# Tuning a minibinder against a peptidase C51 domain protein

The target is a peptidase C51 domain-containing protein from Lachnospiraceae, possibly a single domain of it. Its site comprises a short strand, neighbouring loops and the end of a helix.

Target sequence: MLRYYVFGRIPTGTGSQAIVQVALTQEGNGGDTYWSWYGFAQREEWCACFVSWCADQCGYIEAGVIPKFSLCSAGMEWFESQGQFMDGSYVPATGDLVFFDWENDGSIDHVGIVESVVDGNIYTVEGNSGDKVARRSYPIGYGQIVGYGVPAY

Starting minibinder, 74 residues: VPESVDDLFRRALRAAVAARRLAREGGADGDLTPEQRRHRELMEIFDAFPSATSVYRELKSNPRFRALLAALVR

The predicted pose of the binder on its target:
């Protein structure tokens, strides 16, 4: 009957769902929590800080499941180094990290958390999307998605 | 109930990652459980492919490969 929290635990979801549940509680927030938590003294681009913050809330940074990163390229490179990076032909699942190259210049510009894939669309929770935490959607195979980091939850 | 190819891939990837971490920590082969030995074989399979994406593609197209990975991930 009573739903209870054990102090320091996420109350719902599996390993992959836990990070998504954390991220969804943050929808609408500005970036101050995330870039300052990361250790910056002033605002920086904070999409990666947001992903890292969510992972930290779940214990995934300490457990080595997801890296702590503030640069999108560093996060992508970590997944590549682990053999856990999938190109855009892969259909992602809940809790995967999605990496974007908005400018088509070979640089990784943005990162988000895959919430779900429904009816051919990938739903995400993203930090620094319109300077807030926002849900977004993209068709499967969207051309500016470079690929996915697949954590070993 | 048959496991989806996507679910099998994720289980196999997780097992291969665990085996790689164990190998980096210097574990001797003589100390591995039968499960850990199977997971080491998964790691070796993943390492033999050009990328994790190519393992995924092979799983989607090759039923014998699916059966092999399913047996190793148990």
């Amino acid at each position: 009957m009573l739903r209870y929290y054990v102090f320091g635990r996420i109350p719902t979801g599996t390993g992959s769902q836990a990070i998504v549940q954390v991220a969804l509680t943050q929808e609408g927030n500005g970036g101050d929590t995330y870039w300052s938590w990361y250790g910056f003294a002033q605002r920086e681009e904070w999409c990666a800080c947001f992903v890292s913050w969510c992972a930290d809330q779940c214990g995934y940074i300490e457990a080595g499941v997801i890296p702590k990163f503030s640069l999108c390229s560093a996060g992508m490179e970590w997944f590549e180094s682990q053999g856990q990076f999938m190109d855009g032909s892969y259909v992602p699942a809940t809790g995967d990290l999605v990496f974007f190259d908005w400018e088509n210049d070979g640089s990784i510009d943005h990162v988000g958390i895959v919430e779900s894939v429904v009816d051919g669309n990938i739903y995400t929770v993203e930090g620094n999307s319109g300077d807030k935490v926002a849900r977004r959607s993209y068709p499967i195979g969207y051309g500016q998605i470079v690929g996915y980091g697949v954590p070993a939850y | 109930v048959p496991e989806s190819v996507d679910d099998l891939f994720r289980r196999a990837l997780r097992a291969a990652v665990a085996a790689r971490r164990l190998a980096r920590e210097g574990g001797a082969d003589g100390d591995l459980t039968p499960e850990q030995r199977r997971h080491r074989e998964l790691m070796e399979i993943f390492d033999a492919f050009p990328s994790a994406t190519s393992v995924y593609r092979e799983l989607k197209s090759n039923p014998r490969f699916r059966a092999l990975l399913a047996a190793l991930v148990r």

The binder meets the site with helices 1 and 3. There the target offers hydrophobic surface at M86, Y90, A93, V150 and A152, acidic groups at D87 and D96, and backbone available for hydrogen bonding.

However plausible they seem, all structures and binding effects here are computed, not measured. Each trial makes one or more replacements in the parent sequence, meaning the best binder so far.

## 1. R11E and R24A

Is binding to the target preserved with R11E and R24A?

Prediction: Yes, it is essentially preserved, and the parent sequence stays. In binder helix 1, position 11 has no steady target contact as arginine or glutamate. R24 only grazes target Q82, and alanine loses that touch. Neither arginine appears essential in this setting.

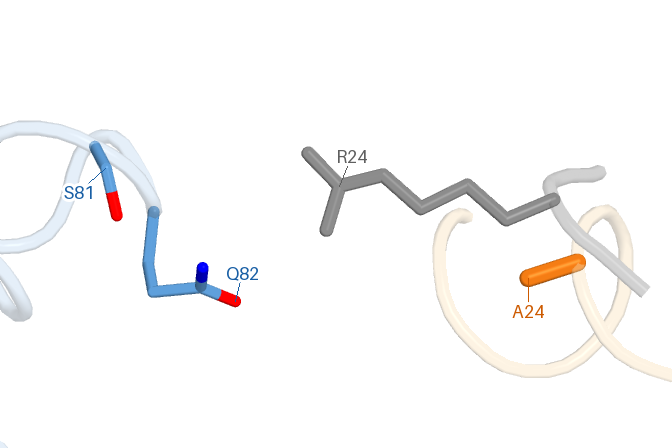
R24A is shown near target S81 and Q82, with the old side chain gray, the new one orange and target residues blue. Only one of the repeated predictions is pictured each time, with dashes for its possible hydrogen bonds; the discussion ignores those that don't recur across predictions.

## 2. R24Q and T53F

Would the variant with R24Q and T53F outcompete the parent sequence for the target?

Prediction: No, it would be expected to lose badly, and neither replacement is kept. In the parent, T53 of helix 3 rests against target D87 and hydrogen-bonds to its backbone, while R24 brushes target Q82. The variant cannot be placed reliably on the target. Phenylalanine is bulky and lacks threonine's hydroxyl, making T53F the likelier cause, though it is not tested alone.

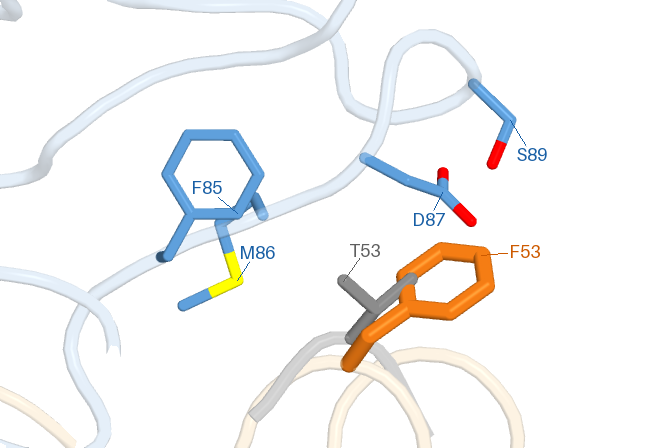
T53F is shown with target F85, M86, D87 and S89.

## 3. R57Y

Where does R57Y stand relative to the parent sequence in binding the target?

Prediction: It falls behind and is set aside. R57, in binder helix 3, forms a salt bridge with target D87 and a hydrogen bond with target S89. Tyrosine keeps the hydrogen bond but has no positive charge to pair with the aspartate, which may account for the decline.

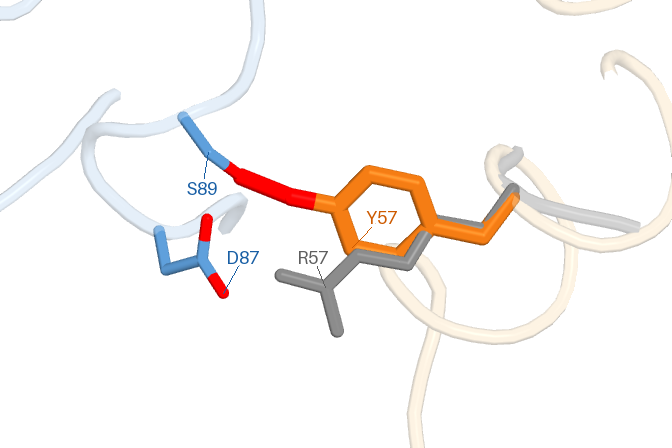
R57Y is shown beside target D87 and S89.

## 4. R14I and R57V

Does binding survive the replacements R14I and R57V?

Prediction: Yes, it is about the same, so the parent sequence stands. In binder helix 1, position 14 trades a hydrogen bond to the backbone of target Y153 for packing against target A152. V57 loses the salt bridge to target D87 and only skims target S89. The new hydrophobic contact may offset that loss, or valine may simply be better tolerated than tyrosine; the pair cannot distinguish these readings.

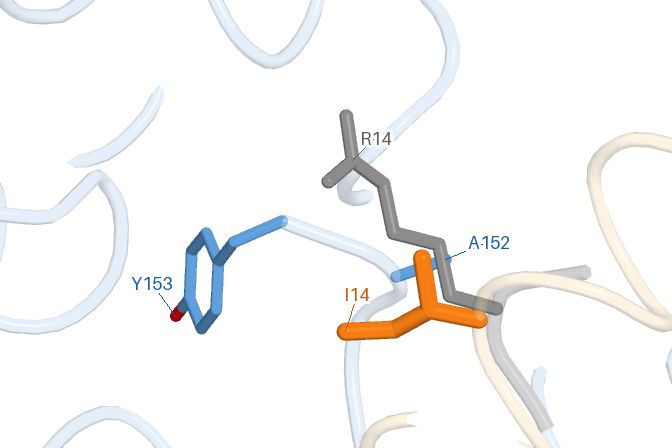
R14I is shown with target A152 and Y153.

## 5. F9Y

Would F9Y beat the parent sequence in a competition for the target?

Prediction: No, it would plausibly lose by a wide margin, so F9 stays. This helix 1 ring lies against target M86 and Y90, whereas the tyrosine variant has no dependable bound arrangement. The only addition is a hydroxyl, suggesting that the spot lacks either room for it or a partner to repay its removal from water.

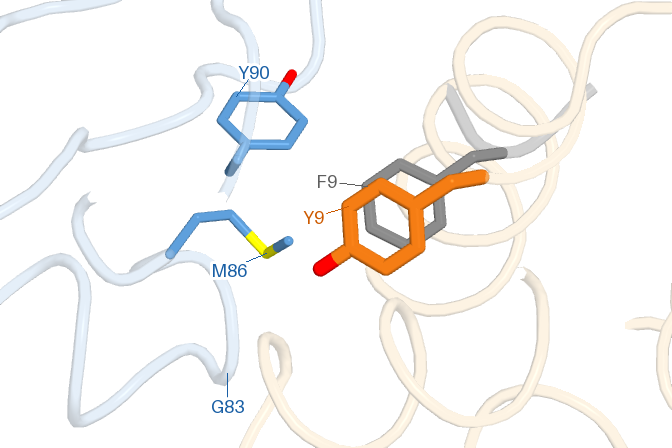
F9Y is shown with target G83, M86 and Y90.

## 6. R10P and T53I

How does the variant with R10P and T53I compare with the parent sequence in binding?

Prediction: It lies far behind and is dropped. The parent's R10, in helix 1, hydrogen-bonds to target Y90, leans on target A93 and forms a salt bridge with target D96. The variant's placement is uncertain. Proline cannot make those polar contacts and may distort the helix, while isoleucine removes the T53 hydroxyl beside target D87. Either could be responsible.

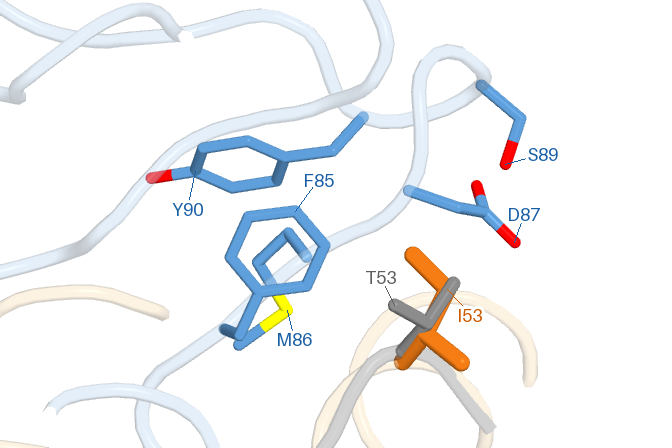
T53I is shown with target M86, D87, S89 and Y90.

## 7. R10Y

Is binding preserved in the R10Y variant?

Prediction: No, it is greatly reduced, and arginine is retained. No convincing complex emerges. Tyrosine can pack and hydrogen-bond, but its rigid, neutral ring probably cannot reproduce the way arginine spans target Y90, A93 and D96. This single replacement shows that binder position 10 is sensitive in its own right.

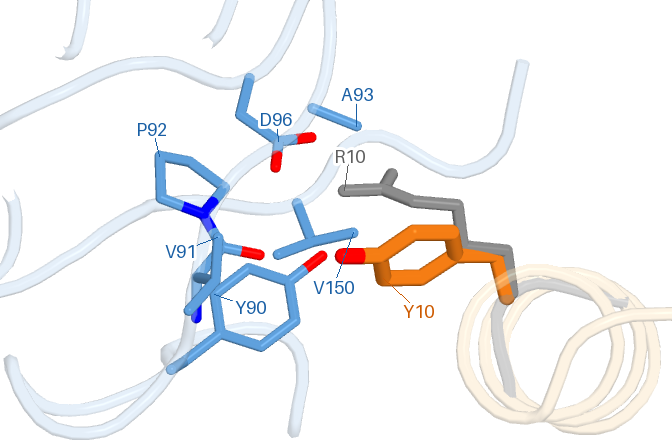
R10Y is overlaid on the parent's pose near target Y90, A93 and D96.

## 8. R10W

Would R10W outcompete the parent sequence for the target?

Prediction: No, it is expected to lose heavily and is discarded. Tryptophan offers a broad surface and a hydrogen-bond donor, yet the variant finds no trustworthy position. The parent's contacts with target Y90, A93 and D96 seem to depend on arginine's flexible reach and charged tip more than on size.

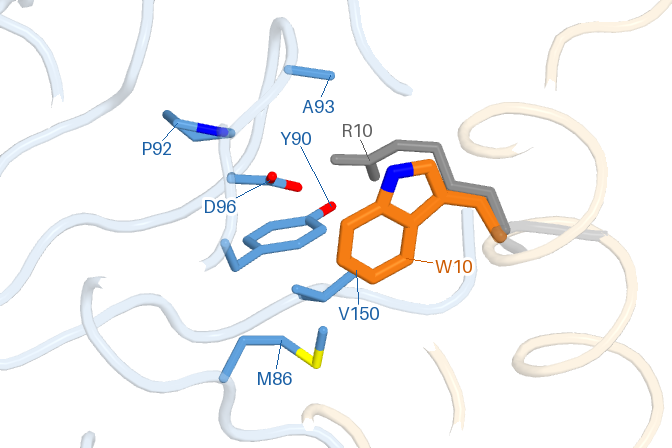
R10W is overlaid on the parent's pose near target Y90, P92, A93 and D96.

## 9. R10W and R21F

Where does combining R10W with R21F leave binding relative to the parent sequence?

Prediction: Far behind, and neither is carried forward. The parent's R21, in helix 1, hydrogen-bonds to the backbone of target G64, which a phenylalanine side chain cannot do. The variant's binding mode is unresolved. Since R10W alone already causes a large predicted loss, little follows about R21F except that it provides no rescue.

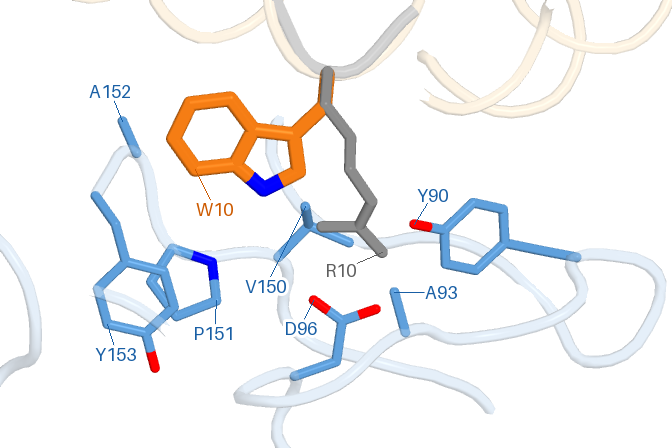
R10W in this variant is overlaid on the parent's pose near target Y90, A93, D96 and V150.

## 10. L13Y and T53H

Is binding maintained with L13Y and T53H?

Prediction: No, it drops sharply, and the parent sequence stays. L13, in binder helix 1, nestles against target Q84 and V150, while T53 engages target D87. The variant yields no reliable contacts to compare. Both replacements introduce larger rings that may crowd the interface, but their effects cannot be separated.

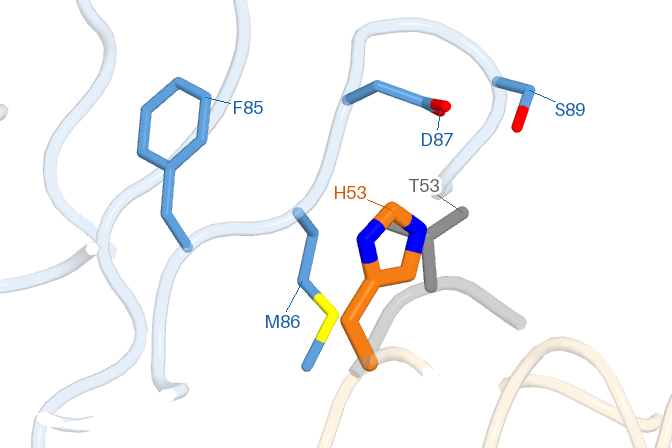
T53H is shown with target F85, M86, D87 and S89.

## 11. R21Y and R24E

Would the variant with R21Y and R24E win the target from the parent sequence?

Prediction: No, it would plausibly lose, and it is not kept. Binder position 21 gives up its hydrogen bond to the backbone of target G64, leaving only glancing contact with target G64 and Q82. E24 loses arginine's light touch on target Q82. The missing hydrogen bond is a reasonable explanation, although the charge reversal may contribute.

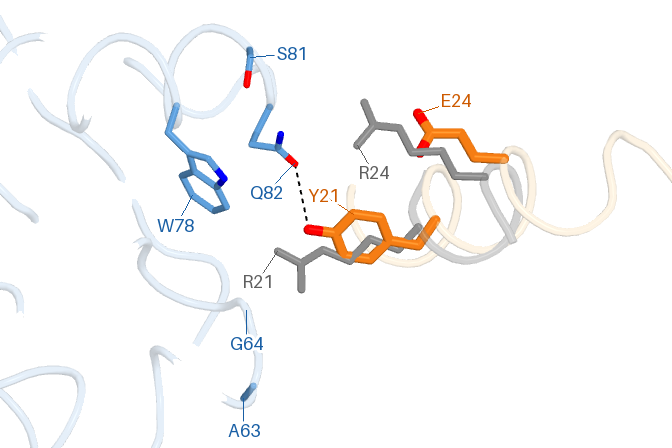
R21Y and R24E are shown with target G64, W78, S81 and Q82.

## 12. R10Q and Y56L

Where does the variant with R10Q and Y56L stand in binding, relative to the parent sequence?

Prediction: It trails by a long way and is rejected. In the parent, Y56 of helix 3 joins F9 in covering target M86 and Y90. The variant has no well-defined placement. Leucine removes that aromatic face, and glutamine lacks the reach and charge that R10 directs toward target D96. Either loss, or both, could matter.

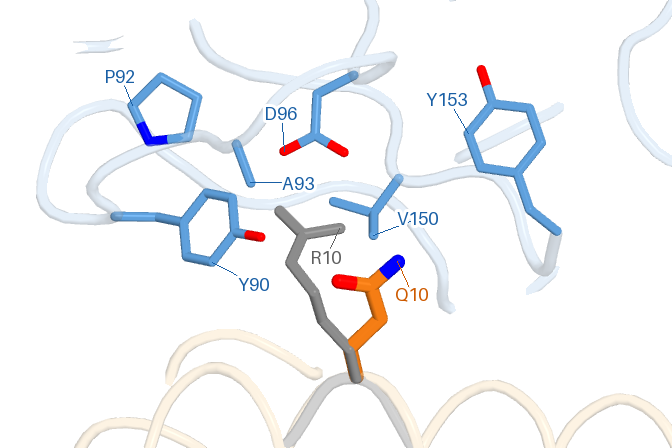
R10Q is overlaid on the parent's pose near target Y90, A93 and D96.

## 13. V17E

Is binding to the target preserved in V17E?

Prediction: No, it is much reduced, so valine remains. V17, in binder helix 1, fits against target Q84 and A152, and with glutamate no credible complex is found. A longer, charged side chain probably pays a steep cost to shed water in a space suited to a small hydrophobic one.

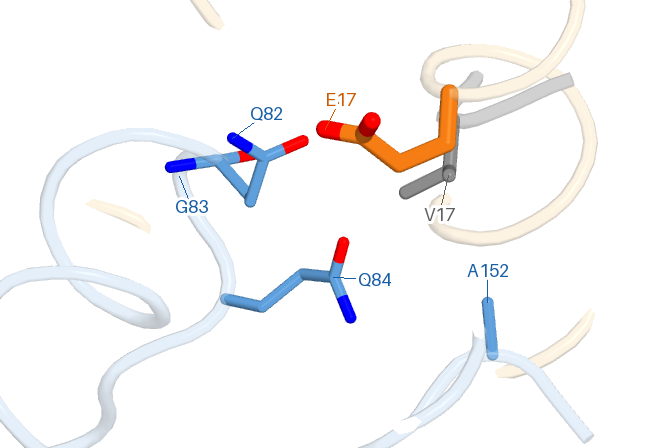
V17E is shown with target Q82, G83, Q84 and A152.

## 14. H39Q and A52P

Would the variant with H39Q and A52P outcompete the parent sequence?

Prediction: Yes, plausibly by a large margin, and it becomes the parent sequence. Position 39, in binder helix 2, makes no steady target contact before or after. In helix 3, A52 only brushes target G83, F85 and M86, whereas P52 packs against M86. Meanwhile, binder L13 loses its packing against target Q84.

Proline's compact ring may improve the hydrophobic fit and stiffen the local backbone. That makes A52P the more obvious explanation, but no trial separates it from H39Q.

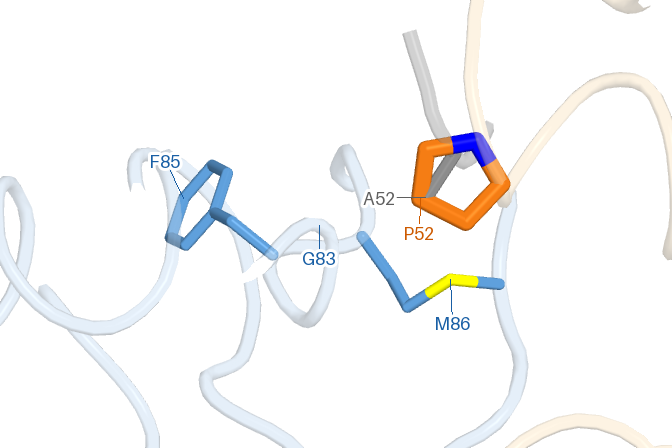
A52P is shown with target G83, F85 and M86.

## 15. L59V

How does L59V stand against this parent sequence in binding the target?

Prediction: It comes out ahead, joining H39Q and A52P in the parent sequence. Neither leucine nor valine at this helix 3 position touches the target steadily. Elsewhere, however, binder R10 and Y56 each gain a hydrogen bond to the backbone of target V91. The effect seems indirect: a smaller side chain may let the helices settle differently and reposition the residues that do make contact.

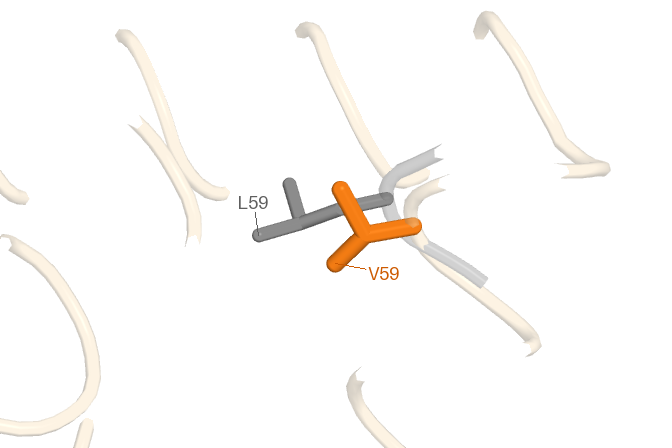
L59V is shown with no target residue near enough to draw.

## 16. R10M and Y56V

Does binding hold up with R10M and Y56V?

Prediction: No, it is severely reduced, and the parent sequence is unchanged. The parent's R10 hydrogen-bonds to target Y90 and rests on target A93, its Y56 covers target M86 and Y90, and both bond to the backbone of target V91. The variant cannot be positioned with confidence. Neither new side chain can donate those hydrogen bonds, and valine offers less packing surface, so both replacements may contribute.

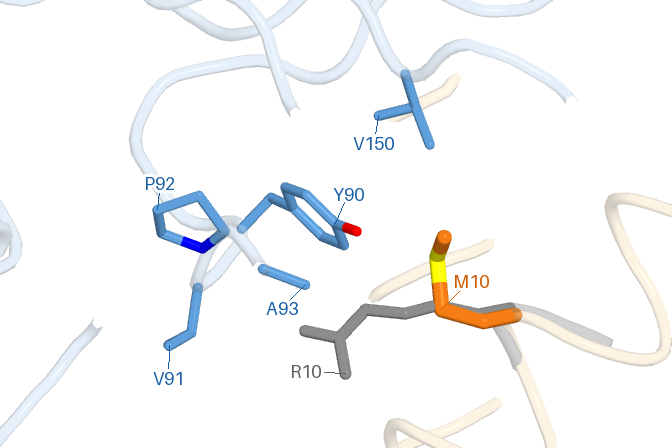
R10M is overlaid on the parent's pose near target Y90, V91 and A93.

## 17. L13Q and P52I

Would the variant with L13Q and P52I beat the parent sequence for the target?

Prediction: No, it is expected to lose decisively, and neither replacement is adopted. In the parent, L13 sits against target V150 and P52 against target M86; the variant's bound arrangement is uncertain. Glutamine brings a polar amide to a hydrophobic contact, and isoleucine exchanges proline's constrained ring for branched bulk. Either could disturb the fit.

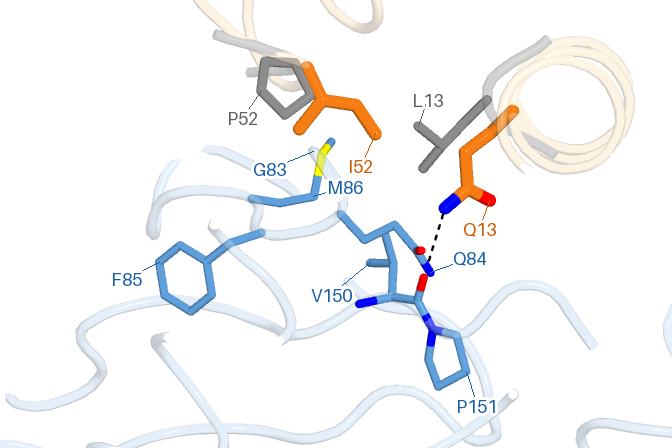
P52I and L13Q are shown with target Q84, F85, M86 and V150.

## What this target asks of a binder

The best design carries H39Q, A52P and L59V. It is predicted to bind far better than the starting design, and its interface is modelled with confidence.

Final sequence: VPESVDDLFRRALRAAVAARRLAREGGADGDLTPEQRRQRELMEIFDAFPSPTSVYREVKSNPRFRALLAALVR

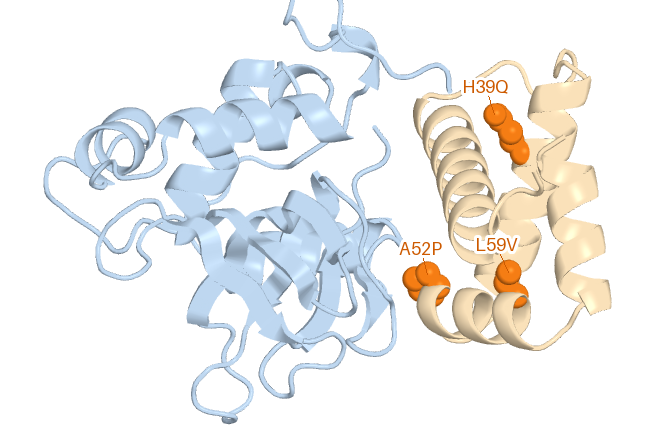
The final complex is shown with the target pale blue, the binder pale orange, and H39Q, A52P and L59V as orange spheres.

The predictions favor closely fitted hydrophobic contacts: binder F9 and Y56 over target M86 and Y90, binder P52 against target M86, binder L13 on target V150, and binder V17 against target Q84 and A152. Single replacements argue against adding a hydroxyl at binder position 9 or glutamate at 17. Support for leucine at 13, proline at 52 and tyrosine at 56 comes only from paired replacements.

Around this patch, the predictions favor side chains that donate hydrogen bonds, often to the target's backbone. The strongest case is binder R10, which reaches target Y90 and V91; every variant lacking it fares far worse, although its initial salt bridge to target D96 is absent from the final interface. Binder R21 reaches target G64, the small, polar T53 fits against target D87, and R57 pairs with target D87 and S89. Aromatic replacements at these positions are best avoided, with the caveat that 21 and 53 never change alone.

Binder positions 11, 14 and 24 look more permissive in the combinations tried, and valine at 57 is tolerated alongside R14I. Overall, the predictions favor keeping the hydrophobic patch and its polar rim intact, with valine at binder position 59 apparently helping those contacts from outside the interface.